The starting design was a 94-residue minibinder that laid two helices against region 4 of Sigma-70 from Sphingopyxis.

Starting design: SPSLEEVIEEVIAIIINEVEILEDIPGGSNSEENEEIIGKVAVILFNEAVEELAEDPEEREFVKALMLEEFEEQFGPINPEILKKFKEFLEEER

Target: MRRRDLSKVSDEDAERRMRIALSKMSARQGDILFAIRFDKTPFDELAARHGITVEEVTEDFARALGIWSRCLHARLPWLVWPWL

The predicted pose of the binder on its target:
Amino acid sequence: MRRRDLSKVSDEDAERRMRIALSKMSARQGDILFAIRFDKTPFDELAARHGITVEEVTEDFARALGIWSRCLHARLPWLVWPWL
Amino acid sequence: SPSLEEVIEEVIAIIINEVEILEDIPGGSNSEENEEIIGKVAVILFNEAVEELAEDPEEREFVKALMLEEFEEQFGPINPEILKKFKEFLEEER
């Protein structure tokens, strides 16, 4: 089984990629992504925070996560968006 | 340059890595609701990847079939209950 991680990417390049990923998200998407991924905030709390449904939180999270993953794994040329 | 099969293997590995991280996050009000949320996230990521790899509707069905086989192979041993939810949502196109 193959795994991808950020160990092969320089700290400077990783920071640049993170800034690009964040620039591609709405403020709501970014808040939801980081709250779930790094602060382990419950989905229903985020739904209340933003005045949306859990289903909308789920979609925002998935879209943001896709952007984040594609930016950070951009060394996979068949997945690279032109913005990297 | 990598073959389509090699690209699909890598794409699926990335999706699974993100799903595994999500499994460690306390979710909604019950375990079934959590599995449904995670399954839906996986479907969204999967469908976005299919659209990135396929140029037209006929090619999408071919790529989707190959990606599903790979997802089942890699993820089935990890969490068969989420795989079941994933497949249910995938049939609903959500």
């Amino acid at each position: 089984m193959r795994r991808r991680d950020l160990s092969k990417v320089s700290d400077e390049d990783a920071e640049r990629r993170m800034r690009i990923a964040l620039s591609k998200m709405s403020a709501r998407q970014g808040d939801i992504l980081f709250a779930i991924r790094f602060d382990k905030t419950p989905f229903d709390e985020l739904a209340a925070r933003h005045g949306i449904t859990v289903e909308e939180v789920t979609e925002d999270f998935a879209r943001a996560l896709g952007i984040w993953s594609r930016c950070l794994h951009a060394r996979l040329p068949w997945l690279v968006w032109p913005w990297l | 340059s990598p073959s389509l099969e090699e690209v699909i293997e890598e794409v699926i590995a990335i999706i699974i890595n993100e799903v595994e991280i999500l499994e460690d996050i306390p979710g909604g009000s019950n375990s079934e609701e959590n599995e449904e949320i995670i399954g839906k996230v996986a479907v969204i990521l999967f469908n976005e990847a299919v659209e990135e790899l396929a140029e037209d509707p006929e090619e999408r069905e071919f790529v989707k079939a190959l990606m599903l086989e790979e997802f089942e192979e890699q993820f089935g041993p990890i969490n068969p209950e989420i795989l079941k939810k994933f497949k249910e949502f995938l049939e609903e196109e959500r």

All structures and binding effects described here were computed from models of the complex, not measured.

At the binder's amino end, Pro2 and Val7 rested on the target's Trp78. Further along the first helix, Val11 met target Leu79, Ile14 met His73, and Glu18 reached Arg37, Leu65 and Ser69. Binder Ile21, Leu22, Ile25 and Pro26 covered the target's Ile36, Arg37, Lys40 and Phe61. The second helix set Ile37 against target Phe43 and ran Val41, Ile44 and Leu45 along the target helix bearing Ala62, while Glu48 paired with Arg63 and Arg70. Each mutant was made from, and compared with, the best design so far, called the reference. Mutated residues always belong to the binder, and their partners to the target.

Glu48Asp shortened the acid that bridged the target's Arg63 and Arg70. The mutation left predicted binding essentially as it was. The binder shifted, and Asp48 kept only the salt bridge to Arg63. A new hydrogen bond from binder Glu10 to the backbone of target Arg75 may have offset the loss.

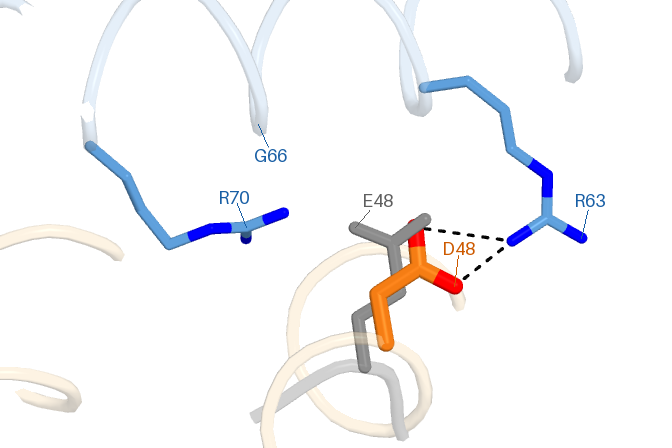
Glu48Asp beside target Arg63, Gly66 and Arg70, with the old side chain gray, the new one orange and the target's residues blue. Throughout, dashed lines are the polar contacts of just the one model drawn; only those that persist from model to model count as bonds in the text.

Glu52Lys reversed a charge on the second helix, at a residue that only grazed target Trp81. It gave an equivalent binder in the prediction and was not kept. Lys52 lay against Trp83, but binder Ile14 left target His73, perhaps an even exchange.

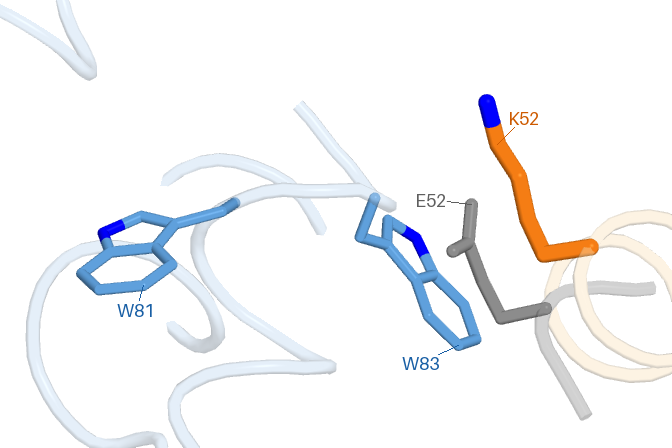
Glu52Lys with target Trp81 and Trp83.

Val7Leu/Glu18Phe/Ile25Asp/Val41Ile altered residues that touched, respectively, the target's Trp78, the site around Arg37, Ile36 with Lys40, and Phe61 with Ala62. Predicted affinity sank far below the reference. The binder could no longer be placed reliably. An aromatic ring at a partly polar site and an acid on a hydrophobic contact were both plausible causes.

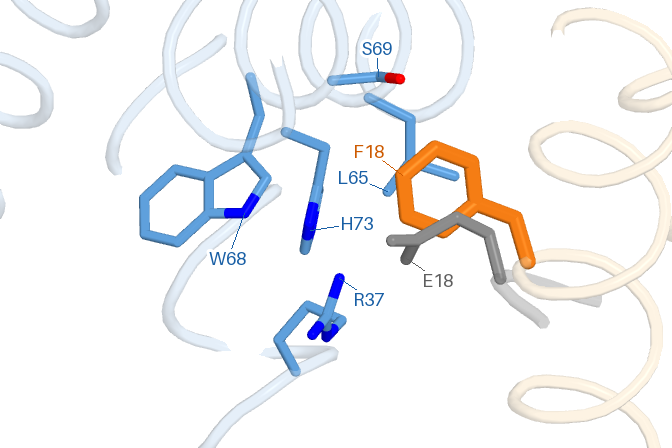
Glu18Phe with target Arg37, Leu65, Trp68, Ser69 and His73.

Pro2Leu/Glu9Asp/Ala13Ile/Glu18Met changed the proline on target Trp78, two residues without steady partners, and the acid paired with Arg37. The mutant was computed to be inferior to the reference. Leu2 merely brushed Arg75 and Trp78, Met18 hardly reached Leu65, and binder Ile44 lost target Glu59 and Arg63. Losing the polar bonds at position 18 probably contributed, although that change was not isolated.

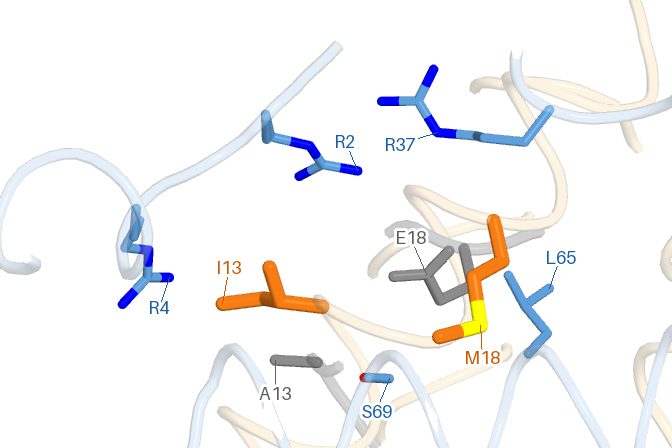
Glu18Met and Ala13Ile with target Arg2, Arg4, Arg37, Leu65 and Ser69.

Pro2Tyr/Val7Trp/Glu10Asp/Glu48Tyr enlarged both residues resting on target Trp78, shortened an acid that skimmed Leu76 and Trp78, and replaced the partner of Arg63 and Arg70. Its modelled binding underperformed the reference. No dependable arrangement emerged, leaving the cause open, though tyrosine could not have supplied the salt bridges of Glu48.

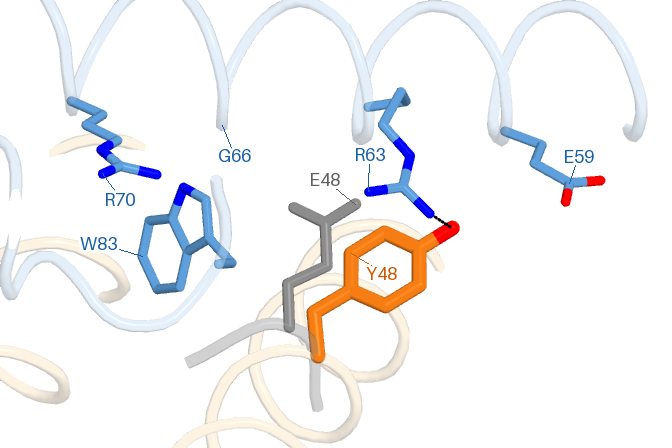
Glu48Tyr with target Glu59, Arg63, Gly66, Arg70 and Trp83.

Glu10Asp alone trimmed the acid at the edge of target Leu76 and Trp78. The calculation found it inconsequential. Asp10 formed a salt bridge with Arg4, but ion pairs at the rim of an interface compete with water, which may be why this one added little.

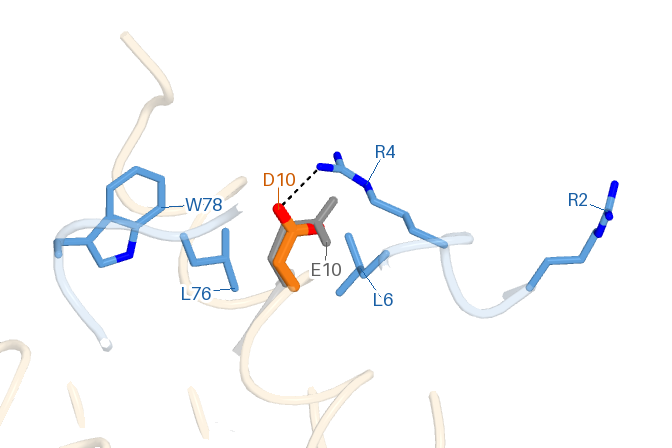
Glu10Asp with target Arg2, Arg4, Leu6, Leu76 and Trp78.

Glu18Gln removed the charge, but kept the shape, of the residue touching target Arg37, Leu65 and Ser69. Predicted binding was about unchanged. Gln18 stayed on Leu65 without the salt bridge or the hydrogen bond, and binder Val11 picked up target Trp81. The ion pair with Arg37 thus appeared dispensable.

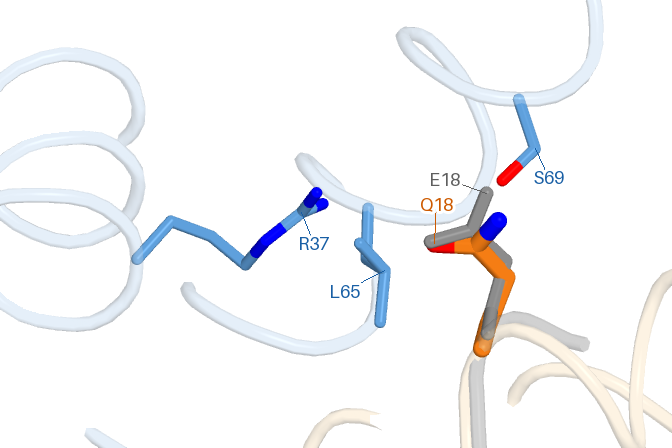
Glu18Gln with target Arg37, Leu65 and Ser69.

Glu10Met/Val11Asn/Val41Gln/Leu45Met replaced the acid near target Leu76, the valine on Leu79, the valine on Phe61 and Ala62, and the leucine on Leu65. Relative to the reference, it was predicted to be a much poorer binder. The model found no settled position for it, possibly because two amides now faced hydrophobic surfaces that offered little hydrogen bonding.

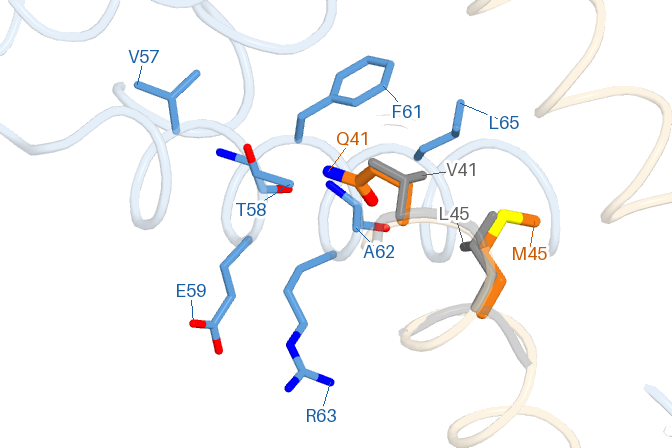
Val41Gln and Leu45Met, laid onto the earlier design's pose, with target Val57, Thr58, Glu59, Phe61, Ala62, Arg63 and Leu65.

Glu10Leu/Glu18Tyr/Val41Ile/Leu45Val removed the acids near target Leu76 and Arg37 and reshaped the aliphatic pair covering Phe61, Ala62 and Leu65. Expected affinity fell far below the reference. With no trustworthy complex to inspect, crowding by Tyr18 or a poorer fit along the second helix could only be suspected.

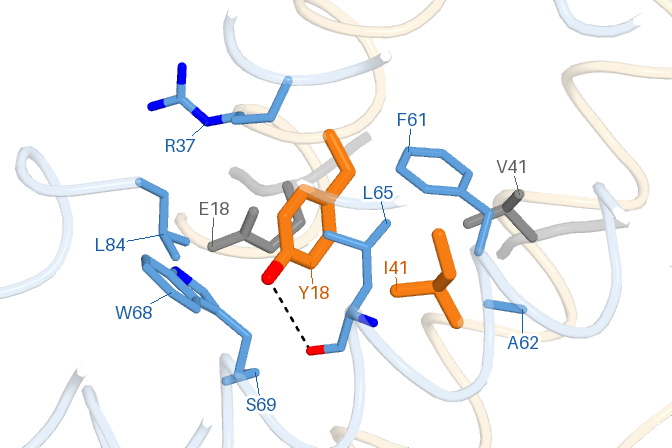
Glu18Tyr and Val41Ile with target Arg37, Phe61, Ala62, Leu65, Trp68 and Ser69.

Glu48Phe put an aromatic ring in place of the acid between target Arg63 and Arg70. In modelled binding it was inferior to the reference, and its placement was uncertain. Since aspartate had been tolerated, this basic patch seemed to care more about negative charge than about reach.

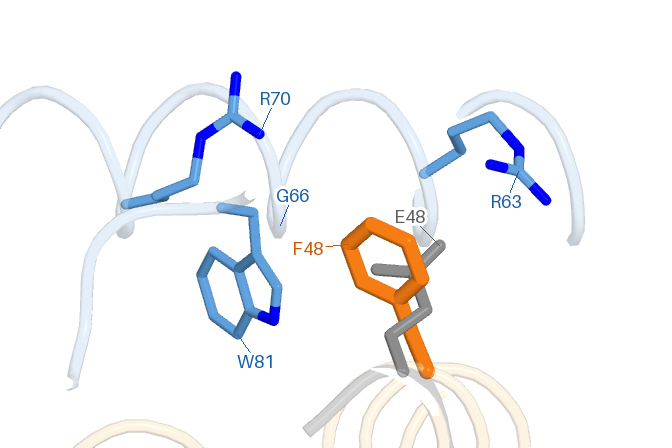
Glu48Phe with target Arg63, Gly66, Arg70 and Trp81.

Glu18Gln/Ile37Pro/Ile44Phe/Leu45Asn neutralized the partner of target Arg37 and changed the residues on Phe43, on Glu59, Ala62 and Arg63, and on Leu65. Its computed binding fell far short of the reference, with no convincing docked structure. Glu18Gln had been harmless alone, so the damage probably lay in the second helix, where proline could distort the backbone, phenylalanine crowd the interface and asparagine remove hydrophobic surface.

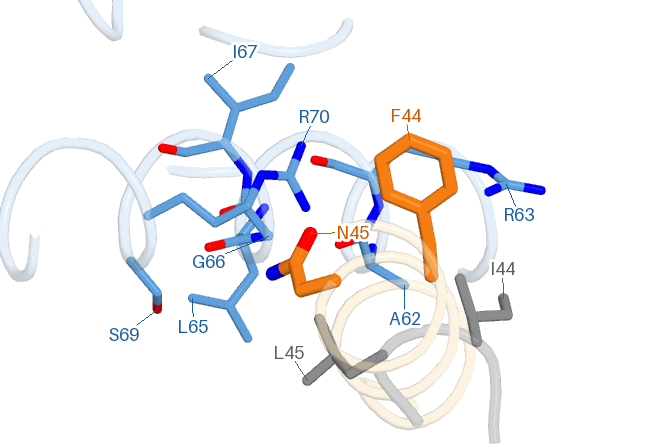
Leu45Asn and Ile44Phe, laid onto the earlier design's pose, with target Ala62, Arg63, Leu65, Gly66, Ile67, Ser69 and Arg70.

Val41Glu introduced an acid where valine sat on target Phe61 and Ala62. The predicted effect was severely detrimental. The binder had no well-defined pose, presumably because burying a larger, charged group against this nonpolar patch cost too much.

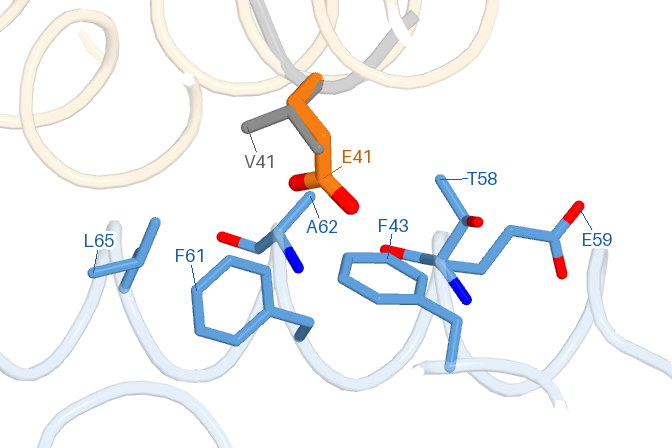
Val41Glu with target Phe43, Thr58, Glu59, Phe61, Ala62 and Leu65.

Glu18Lys/Ile25Leu/Gly27Asn/Val41Phe reversed the charge facing target Arg37, reshaped the contact with Ile36 and Lys40, replaced a loop glycine near Pro42, and enlarged the valine on Phe61 and Ala62. Together the mutations greatly weakened predicted binding. No reliable contacts could be read, but repulsion between Lys18 and target Arg37, or excess bulk at position 41, would fit the result.

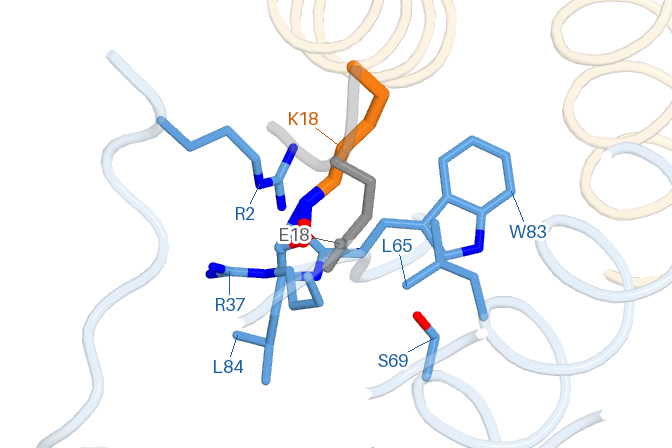
Glu18Lys with target Arg2, Arg37, Leu65, Ser69, Trp83 and Leu84.

Glu18Val placed a small hydrophobic residue where the acid had met target Arg37, Leu65 and Ser69. It made a poorer binder in the model. Val18 retained only Leu65, and as the pose shifted, binder Ile14, Val41 and Leu45 lost target His73, Phe61 and Leu65, respectively. Binder Glu10 gained contacts from Ala74 to Leu76, evidently not enough to compensate. Set beside glutamine, valine suggested that position 18 preferred a polar group.

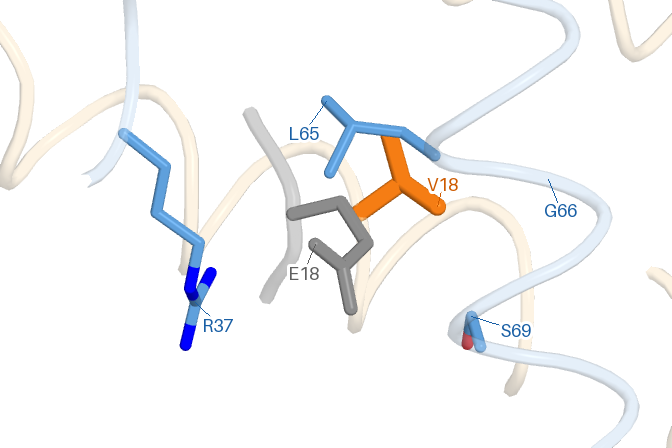
Glu18Val with target Arg37, Leu65, Gly66 and Ser69.

Glu18Asp kept the charge at the same site but shortened the side chain by one methylene. Predicted affinity rose above that of the starting design, and this mutant became the reference. Asp18 gave up target Arg37 while keeping Leu65 and the hydrogen bond to Ser69. The binder shifted, bringing its Glu10 against target Ala74 and Arg75, with a hydrogen bond to the Arg75 backbone. The shorter acid apparently allowed this loop to be engaged without the packing losses seen with valine.

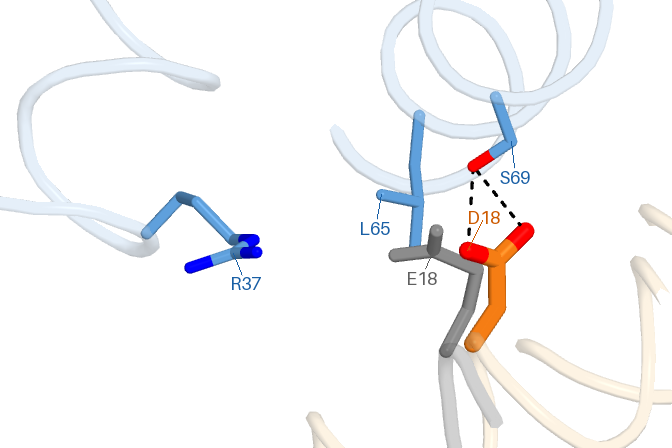
Glu18Asp with target Arg37, Leu65 and Ser69.

Pro26Leu replaced the proline that leaned on target Lys40 at the end of the first helix. The mutant was computed to be superior to the reference and was carried forward. Leu26 only grazed Phe43, and binder Leu45 lost target Leu65, so the contacts did not explain the gain. Removing proline may have relaxed the end of the helix.

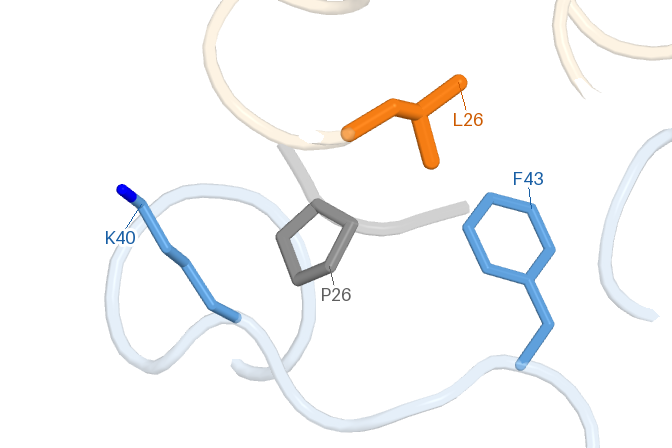
Pro26Leu with target Lys40 and Phe43.

Glu10Asn substituted a shorter, neutral residue for the acid now engaged with target Ala74 and Arg75. Its predicted binding underperformed the reference, so Glu10 stayed. Asn10 had no steady partner, the pose moved, and binder Pro2 and Ile14 lost target Leu76 and Ser69, respectively. Shortening this residue had been harmless in the starting pose, which suggested that its reach, and perhaps its charge, mattered once it held the loop.

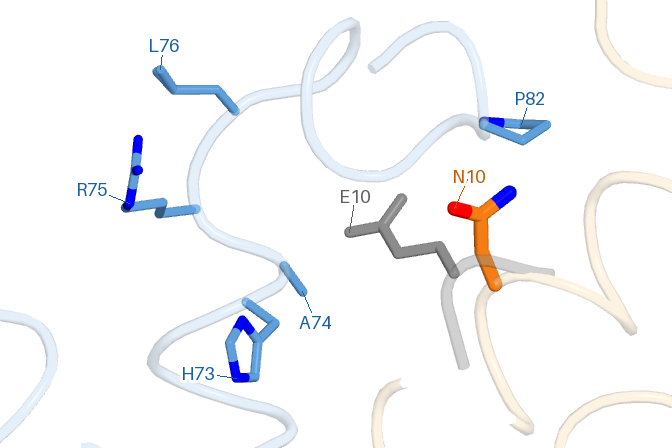
Glu10Asn with target His73, Ala74, Arg75, Leu76 and Pro82.

Val11Leu/Ile37Arg/Glu48Asp/Glu55Ser changed residues that in the reference touched target Trp81, Phe43 and Arg63, respectively, along with a loop residue lacking a steady partner. The computed effect was beneficial, and all four mutations were kept. Leu11 lay against Arg70 and Leu79, the binder's new Arg37 remained on Phe43, Asp48 preserved the salt bridge to Arg63, and binder Leu53 gained target Trp83. Fuller hydrophobic packing was a plausible reason, but no single mutation could be credited.

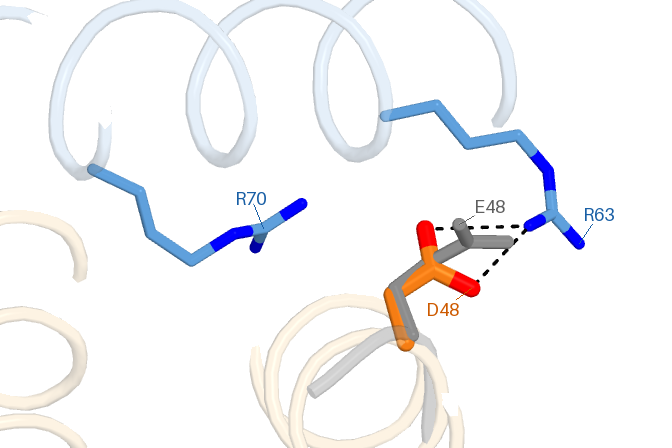
Glu48Asp with target Arg63 and Arg70.

Asp24Glu lengthened an acid that lightly touched target Lys40. It left predicted binding much as it was and was not adopted. Glu24 found no steady partner, as might be expected of a peripheral position. Elsewhere, binder Arg37 gained a hydrogen bond to target Thr58, while binder Val7 and Leu53 slipped off Leu79 and Trp83.

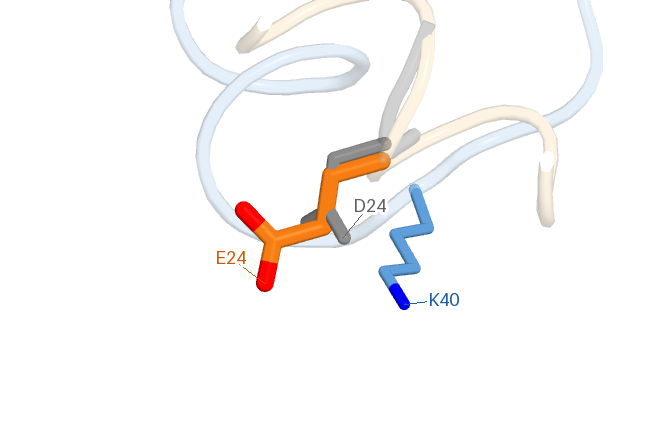
Asp24Glu with target Lys40.

The best design overall was Val11Leu/Glu18Asp/Pro26Leu/Ile37Arg/Glu48Asp/Glu55Ser. It was predicted to bind far better than the starting design, and its interface was modelled with confidence.

Final design: SPSLEEVIEELIAIIINDVEILEDILGGSNSEENEERIGKVAVILFNDAVEELASDPEEREFVKALMLEEFEEQFGPINPEILKKFKEFLEEER

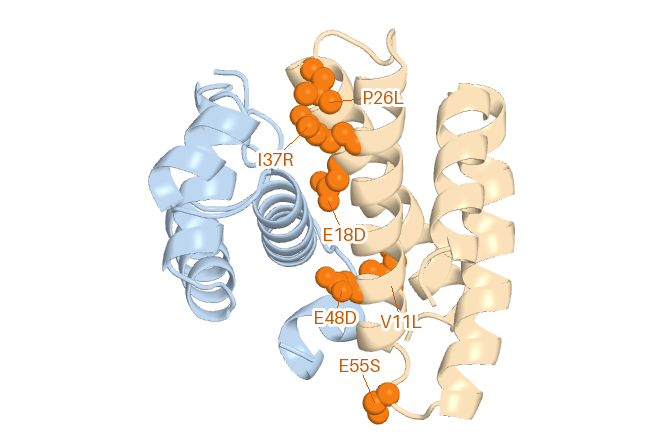
The whole final complex, with the target pale blue, the binder pale orange and the side chains that differ from the start as orange spheres.

The predictions favored a binder with an aliphatic face and a few well-placed acids. On the first helix, Val7 and Leu11 covered target Leu79, Ile14 lay on Ser69 and Arg70, and Ile21, Leu22 and Ile25 covered the target's Ile36, Arg37, Phe43 and Phe61. On the second, Val41 and Ile44 sat over target Ala62, and Leu53 reached Trp83. Among the acids, position 18 did best as a short aspartate bonded to target Ser69, and position 10 as a glutamate long enough to hold Arg75. Position 48 accepted either acid opposite Arg63. Salt bridges from binder Glu52 to target Arg70 and from binder Lys40 to target Glu55 completed the interface, and leucine was preferred to proline at position 26.

The predictions disfavored a charge at binder position 41 most sharply of the single mutations, and also valine at 18, phenylalanine at 48 and asparagine at 10 once the target loop was engaged. Every mutant that replaced Val41, or put a large hydrophobic or basic residue at 18, fared badly, although most carried other mutations too. On this evidence, the safest choice for this target was to keep position 41 small and nonpolar, position 18 short and acidic, and a carboxylate facing each of the target's Arg63 and Arg75.